The target is an ABM domain-containing protein from Actinomycetota.

Target sequence: MFVITRHTCPEQPEFLVNVKKMVAVLAKEPGFIEVLVGRSPDDAQTLVIVQKWDSIGNARRALNSGKNRMDVWPVMSSAQDEPTMFETLFEFKDGFGTDFESVLNQN

Starting binder sequence: MSREERVRRLVRSYRRGKRALLRYLAERGLEPRSLSFAEVREAARHIPLESEEARRLLLFMFRLNYSGPGGDPDDDD

Structure prediction before any mutation:
Amino acid sequence: MFVITRHTCPEQPEFLVNVKKMVAVLAKEPGFIEVLVGRSPDDAQTLVIVQKWDSIGNARRALNSGKNRMDVWPVMSSAQDEPTMFETLFEFKDGFGTDFESVLNQN
Amino acid sequence: MSREERVRRLVRSYRRGKRALLRYLAERGLEPRSLSFAEVREAARHIPLESEEARRLLLFMFRLNYSGPGGDPDDDD
Repeated sequence: MFVITRHTCPEQPEFLVNVKKMVAVLAKEPGFIEVLVGRSPDDAQTLVIVQKWDSIGNARRALNSGKNRMDVWPVMSSAQDEPTMFETLFEFKDGFGTDFESVLNQN
Repeated sequence: MSREERVRRLVRSYRRGKRALLRYLAERGLEPRSLSFAEVREAARHIPLESEEARRLLLFMFRLNYSGPGGDPDDDD
């Protein structure tokens, strides 16, 4: 699963530093896979954080953890108010495709 | 301004906001897990919050905790 947050961030010297501090504590948590942080070429004030987790349960535990709160919640408090949680349906990586069963479409 | 003080204020505002949002929904017979993001966002507009940062955090954490299957970690009171 992955978590996507978009941030309207005026050029502040410390935001990326704070994001890296957040990633450092999240990277120690069970189920963490990777993070990408990008800036839009169409709007230089827009950054995106893409977190990849093995499950929503592990993401919930890591992002709610009191030990991580000091470094996580200040960053997440600037996330734009849009859908942020996504189940992975398909991944193509290193020449291999992997399909994932959706838990939201229970038939 | 202290980073610790800013985070403590944010945590306090979030905890109050979450309790108020859950109460708001319960008064209307709405189950948190049944709501779309847009419905939660609209409900949160009725919750008095200290700042836009607290509102954004509330929306992010509320959806994290109530989207999809699985339990929510216990909140403090």

Nobody has measured binding here: the structures and the effects of every change alike are computed, the output of a structure prediction model.

Would V7R in the binder disrupt binding to the target? Yes, the prediction is that binding is disrupted. V7 sits on the binder's first helix, packed against the target's M70 and P74. R7 still touches both, and adds a hydrogen bond to the backbone of M70 and a salt bridge with D71. But the binder's R3 was already making those two polar contacts, and it now loses them, while E4 lets go of M70. The likely reading is that a charged side chain replaces a greasy one and mostly duplicates what a neighbor supplied. V7 stays.

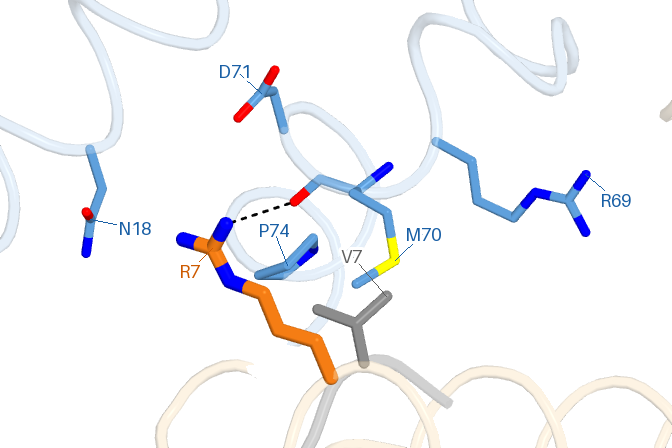
Close-up of V7R, with the old side chain in gray, the new one in orange and the target's N18, R69, M70, D71 and P74 in blue. In every panel, a dashed line is a polar contact in that particular model; the text follows the consensus of the predictions, so the two can differ.

Now take L59T and L64M together, both on the binder's third helix. Which better describes this variant: a stronger binder than the best design so far, or a weaker one? A weaker one, by prediction. L59 only grazes the target's D81, and T59 has no lasting contact. M64 still packs on R60, L63 and M85 of the target, but position 64 loses its backbone hydrogen bond to R60. Nearby, the binder's E53 gains contact with S77, R56 swaps a hydrogen bond to the backbone of S78 for one to S77, L10 leaves S77 and F60 leaves V3. That lost backbone bond may matter, but the two changes came together and the blame can't be divided. Neither is kept.

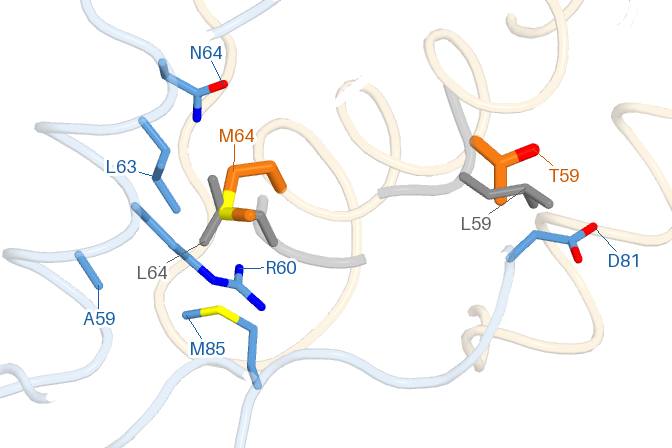
Close-up of L59T and L64M beside the target's A59, R60, L63, N64, D81 and M85.

Predict the consequence of R56D with L57E for target engagement. Probably much weaker engagement. These neighbors are also on the third helix. R56 hydrogen-bonds to the backbone of the target's S78 and packs on that residue, while L57 packs on W73 and S77. With two acids in their place, the model no longer settles on a reliable placement for either side chain. A negative charge is probably a poor substitute for leucine against the tryptophan, though this pair can't say which change does more harm. The best design so far remains the starting one.

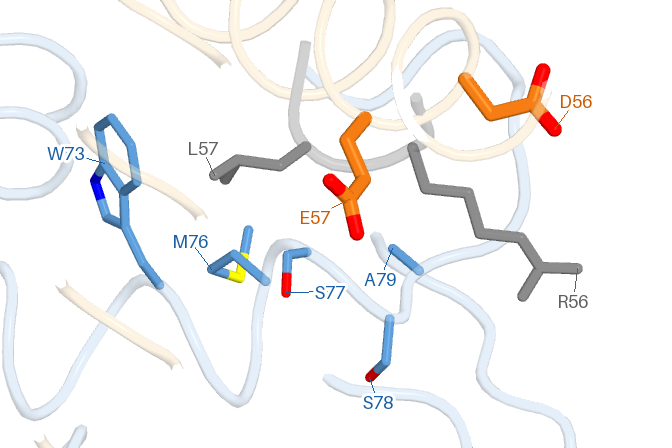
Close-up of R56D and L57E near the target's W73, M76, S77, S78 and A79.

What about R56 changed alone, to phenylalanine: does R56F cost us anything in binding to the target? Yes, some binding is predicted to be lost. F56 packs on plenty of target residues: M76, S77, A79, Q80 and T84. What disappears is the arginine's hold on S78, both packing and hydrogen bond. Around it, the binder's F37 and R41 stop packing on D81 and F60 stops packing on V3, although R6 and E53 pick up S77. So a longer list of contacts for one residue isn't enough; the aromatic ring probably can't replace the arginine's polar contact. R56 is retained.

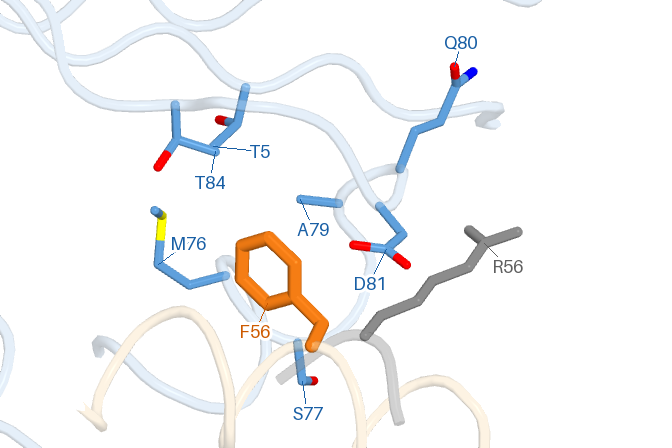
Close-up of R56F with the target's T5, M76, S77, A79, Q80, D81 and T84.

Would R3P leave the binder binding the target any differently from the best design so far? No, essentially no differently, according to the model. That may surprise you, because R3, near the start of the first helix, has a hydrogen bond to the backbone of the target's M70 and a salt bridge with D71. P3 has neither, and only brushes M70. Meanwhile the binder's V7 adds packing on R69, and E53 gains a hydrogen bond and packing at S77. Those gains may offset the lost charge pairing. The change isn't carried forward.

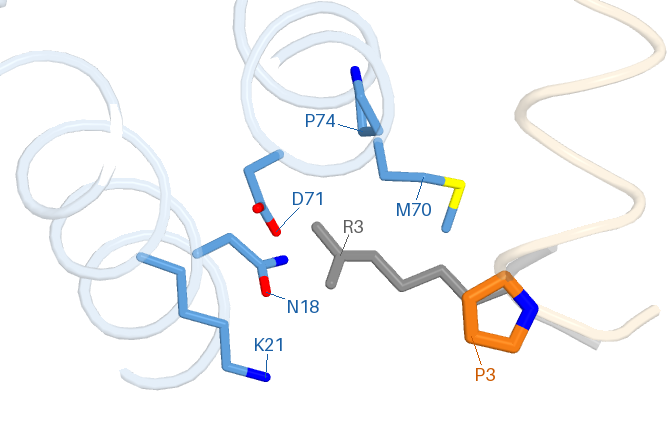
Close-up of R3P near the target's N18, K21, M70, D71 and P74.

Is it true, as my colleague thinks, that the F60L variant binds the target more poorly than the best design so far? Yes, your colleague is right, at least in the prediction. On the third helix, F60 packs on six target residues: V3, T5, L63, M76, T84 and M85. L60 keeps only M76 and T84. The binder's E53 gains S77, but L10 loses its packing there and R56 loses its hydrogen bond to the backbone of S78. Leucine is greasy too, so the likely problem is size: it is too small to reach everything the phenylalanine touches. F60 stays.

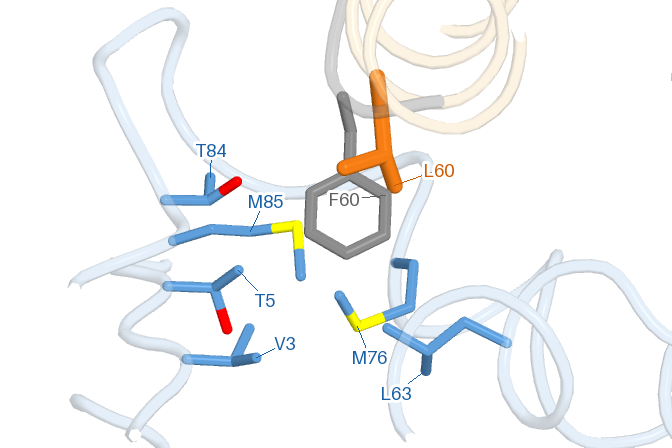
Close-up of F60L among the target's V3, T5, L63, M76, T84 and M85.

Let's move to the loop at the binder's far end. Would D74P disrupt binding to the target? No, it is predicted to enhance binding. D74 has no steady contact with the target. P74 packs on the target's N64, and nearby the binder's D77 forms a salt bridge with R69. Swapping an acid for a nonpolar residue seems to let this stretch lie against the target, though two modest contacts may not be the whole explanation. This variant becomes the best design so far, so P74 is now part of the binder.

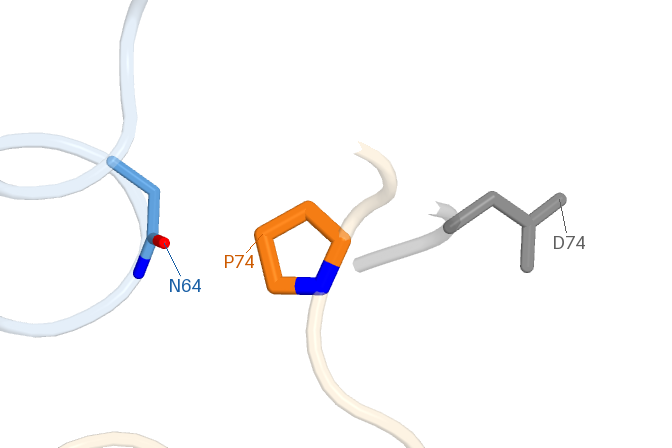
Close-up of D74P beside the target's N64.

Next, L64E, back on the third helix. Which better describes it: a stronger binder than the best design so far, or a weaker one? A far weaker one, the model predicts. L64 packs on the target's R60, L63 and M85, and its backbone hydrogen-bonds to R60. With E64, no dependable placement survives. You might have hoped that a glutamate would pair with R60. It seems more important that a charged group is unwelcome beside greasy L63 and M85. The leucine is kept.

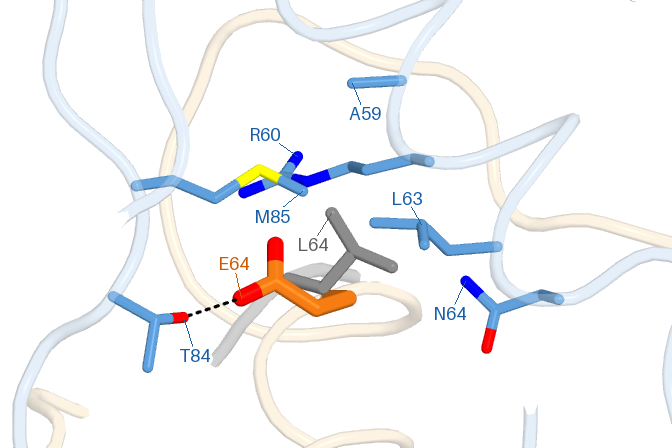
Close-up of L64E near the target's A59, R60, L63, N64, T84 and M85.

Predict the consequence of L10K with R63Y for target engagement. Probably weaker engagement. On the first helix, L10 packs on the target's S77, and K10 packs on both W73 and S77. On the third, R63 grazes M85, whereas Y63 grazes R60. The binder's R3 gains a hydrogen bond to N18 and packing on P74, but V11 loses R69, and R56 gives up both its packing and its hydrogen bond at S78. Losing that hold on S78 may outweigh the gains, but the pair doesn't tell us which change is responsible. Neither goes forward.

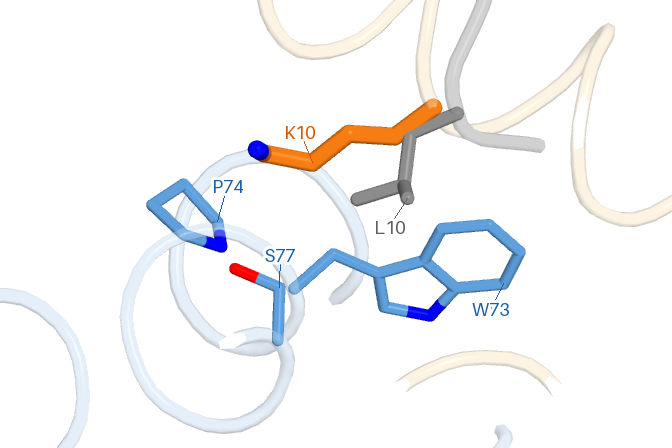
Close-up of L10K beside the target's W73, P74 and S77.

Does R41Y combined with D76Y cost us anything in binding to the target? Yes, binding is predicted to weaken. R41, on the second helix, packs on the target's D81 and hydrogen-bonds to its backbone; Y41 keeps the packing alone. In the end loop, D76 merely skims N64 and R69, while Y76 packs on N64 and hydrogen-bonds to the backbone of R61. The binder's L57 also loses M76. Perhaps the new tyrosine contacts can't pay for the arginine's lost hydrogen bond, but the two effects aren't separated. Both original residues remain.

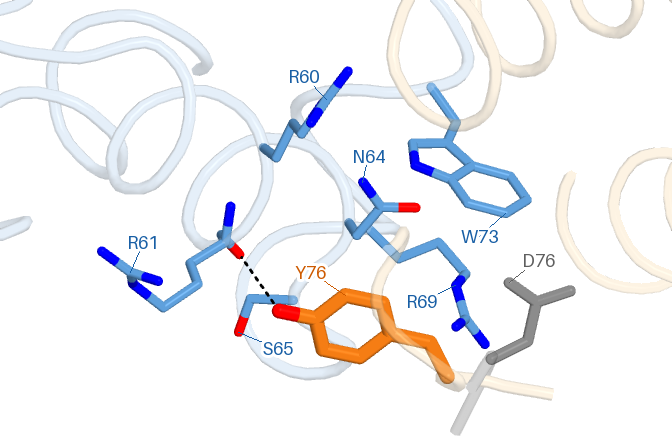
Close-up of D76Y near the target's R60, R61, N64, S65, R69 and W73.

Would L57I together with G68P leave the binder binding the target any differently from the best design so far? Yes, more strongly, the model says. Yet I57 packs on the same W73, M76 and S77 of the target as L57 did, and P68, in the loop after the third helix, brushes the same R60 and L104 as G68. Elsewhere the binder's R6 gains P74 and a hydrogen bond to S77, and V7 gains R69, while F60 loses V3 and L63 and D77 loses its salt bridge with R69. With gains and losses so mixed, the contacts don't explain the improvement, and neither change can claim it alone. Both are carried forward.

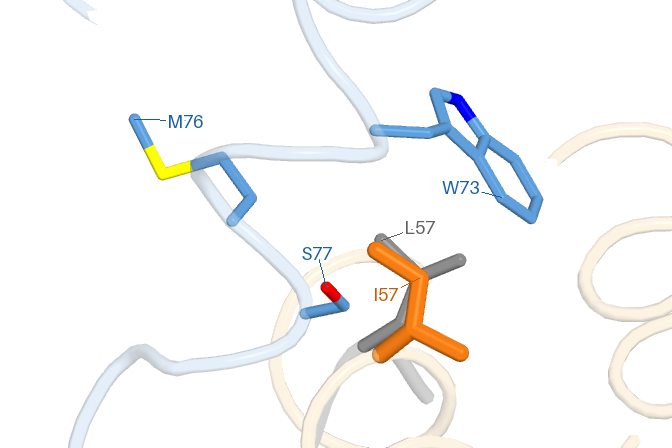
Close-up of L57I against the target's W73, M76 and S77.

Is it true, as my colleague thinks, that the P69L variant binds the target more poorly than the best design so far? No, it is predicted to bind more strongly. P69, in that same loop, packs only on the target's I56. L69 packs on I56, M85, F86, E87 and L104. The binder's F60 also regains V3 and M85, and R3 packs on M70. There are losses: M61 leaves N64, and S67 drops its backbone hydrogen bond to R60. The larger, flexible, greasy side chain probably covers more of a largely nonpolar patch. L69 joins the best design so far.

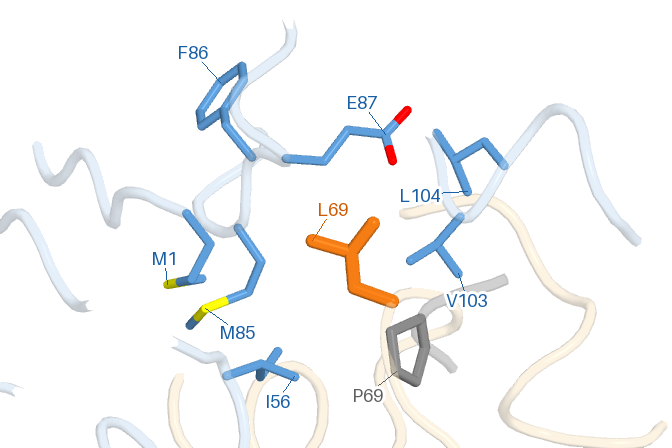
Close-up of P69L among the target's M1, I56, M85, F86, E87, V103 and L104.

Would R41K with G70A disrupt binding to the target? No, binding looks undisturbed in the prediction. K41 repeats what R41 does: it packs on the target's D81 and hydrogen-bonds to its backbone. In the loop, G70 skims I56 and R60, and A70 skims only R60. The backbone hydrogen bond from the binder's L64 to R60 goes missing, without a visible penalty. Lysine shares arginine's positive charge, which probably explains why position 41 takes the swap so calmly. The pair isn't carried forward.

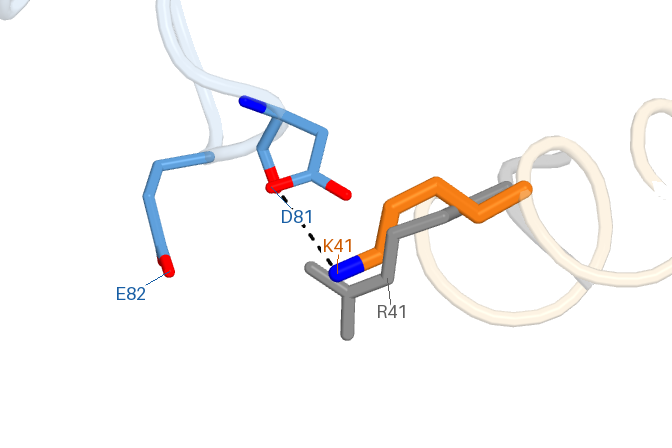
Close-up of R41K, from the variant that also has G70A, beside the target's D81 and E82.

Which better describes L49I with D72E: a stronger binder than the best design so far, or a weaker one? Neither; the two are predicted to bind equivalently. Position 49, in the loop before the third helix, has no steady contact with the target as leucine or isoleucine. D72, in the end loop, grazes R60, and E72 forms a hydrogen bond to R60 through its own backbone. The binder's R55 adds packing on D81 and P68 adds packing on L104. Both swaps preserve the character of the side chain, which fits the quiet result. The best design so far is unchanged.

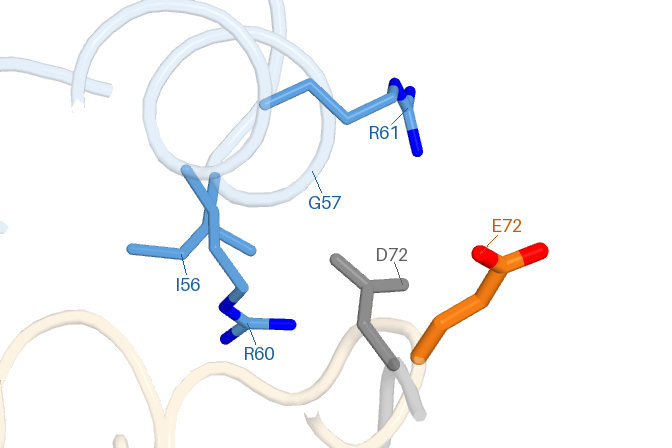
Close-up of D72E near the target's I56, G57, R60 and R61.

Now R41K by itself. Predict the consequence for target engagement. Probably no change in engagement. K41 again packs on the target's D81 and hydrogen-bonds to its backbone, just as R41 does, and nothing else shifts noticeably. With no second change to confuse matters, we can infer that either long, positively charged side chain serves here. R41 stays in the design all the same.

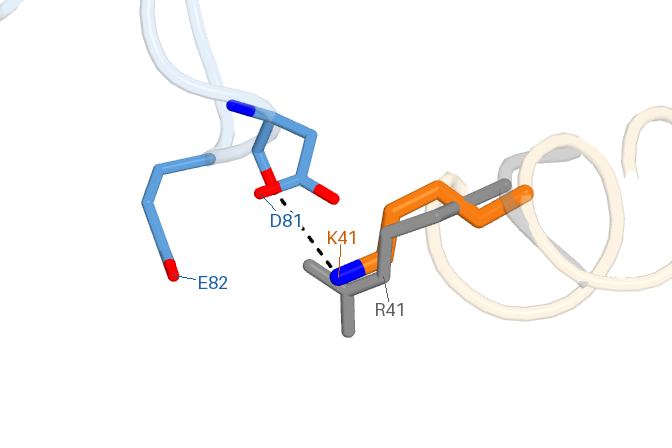
Close-up of R41K as a single change, with the target's D81 and E82.

Does V11T with L64V cost us anything in binding to the target? Yes, binding is predicted to be weaker. On the first helix, V11 packs on the target's R69 and W73; T11 keeps R69 but loses the tryptophan. V64 keeps all of L64's contacts, including the backbone hydrogen bond to R60. Around them, the binder's F60 loses M85, R56 trades the backbone of S78 for that of A79, and E52 comes near D81, acid facing acid. The more polar threonine is a plausible culprit, since it gives up W73, but V64 isn't cleared by a test of its own. Neither is adopted.

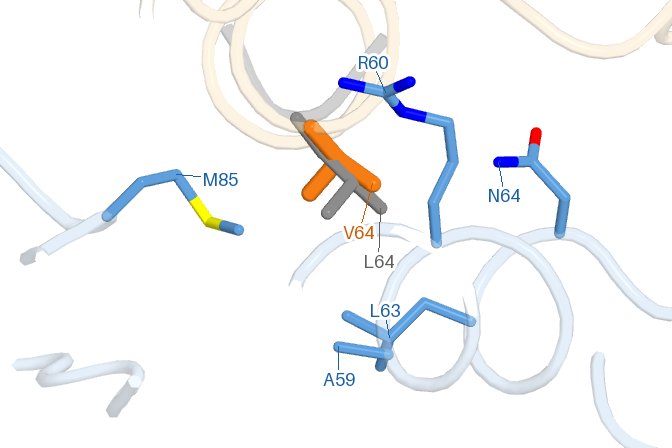
Close-up of L64V beside the target's A59, R60, L63, N64 and M85.

Would E4N leave the binder binding the target any differently from the best design so far? No, essentially no differently, by prediction. E4, on the first helix, packs on the target's M70, and N4 does too. The negative charge has no partner listed on the target, so losing it probably matters little. E4 is left in place.

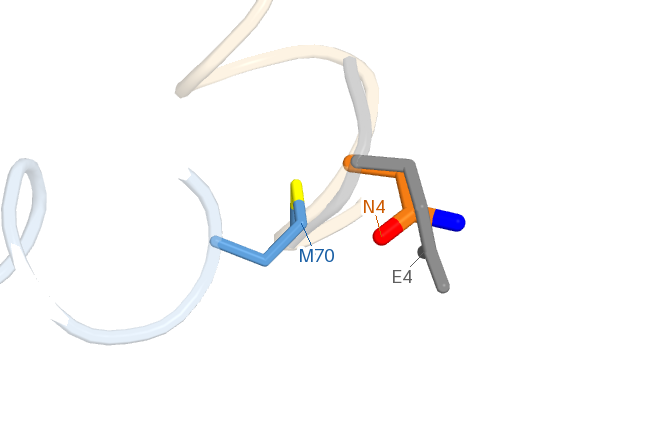
Close-up of E4N against the target's M70.

So where do we finish? The best design overall carries D74P, L57I, G68P and P69L, and it is predicted to bind far more strongly than the starting design.

Final binder sequence: MSREERVRRLVRSYRRGKRALLRYLAERGLEPRSLSFAEVREAARHIPLESEEARRILLFMFRLNYSPLGGDPPDDD

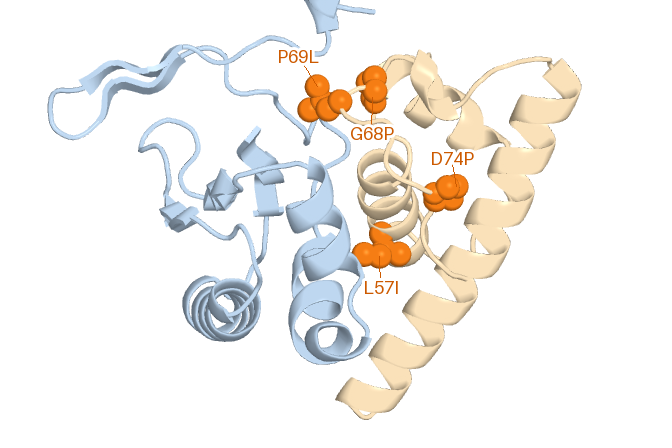
The whole final complex, with the target in pale blue, the binder in pale orange and the side chains that differ from the start as orange spheres.

What, then, does this target want from a binder? The predictions favor a greasy core with a few well-placed polar contacts around it. At the target's W73, the binder's first and third helices should present nonpolar side chains: V11, Y14 and I57 all pack there. Leucine also makes the same contacts at 57, while an acid there appeared only in a badly weakened pair. V7 is better nonpolar than as arginine.

Position 60 wants a large aromatic side chain, since phenylalanine spans the target's V3, L63, M76 and M85 and leucine falls short. Position 64 wants leucine; glutamate is strongly disfavored, while methionine and valine appeared only in weaker pairs, so their own effects remain open. At 69, a leucine that reaches I56, M85, F86 and L104 is favored over proline.

Among the polar positions, keep arginine at 56 for the target's S78, because phenylalanine weakens the prediction despite its many contacts. Keep a positive charge at 41 for D81: lysine matches arginine, and tyrosine looks doubtful, though it was tried only alongside another change. Positions 3 and 4 are forgiving, at least toward the proline and asparagine tried there. In the end loop, proline at 74 is favored over aspartate, while the share owed to proline at 68 is unknown.

Above all, avoid placing acids against the greasy surface around W73, L63 and M85, and don't judge a change by its own new contacts alone. Ask what its neighbors lose.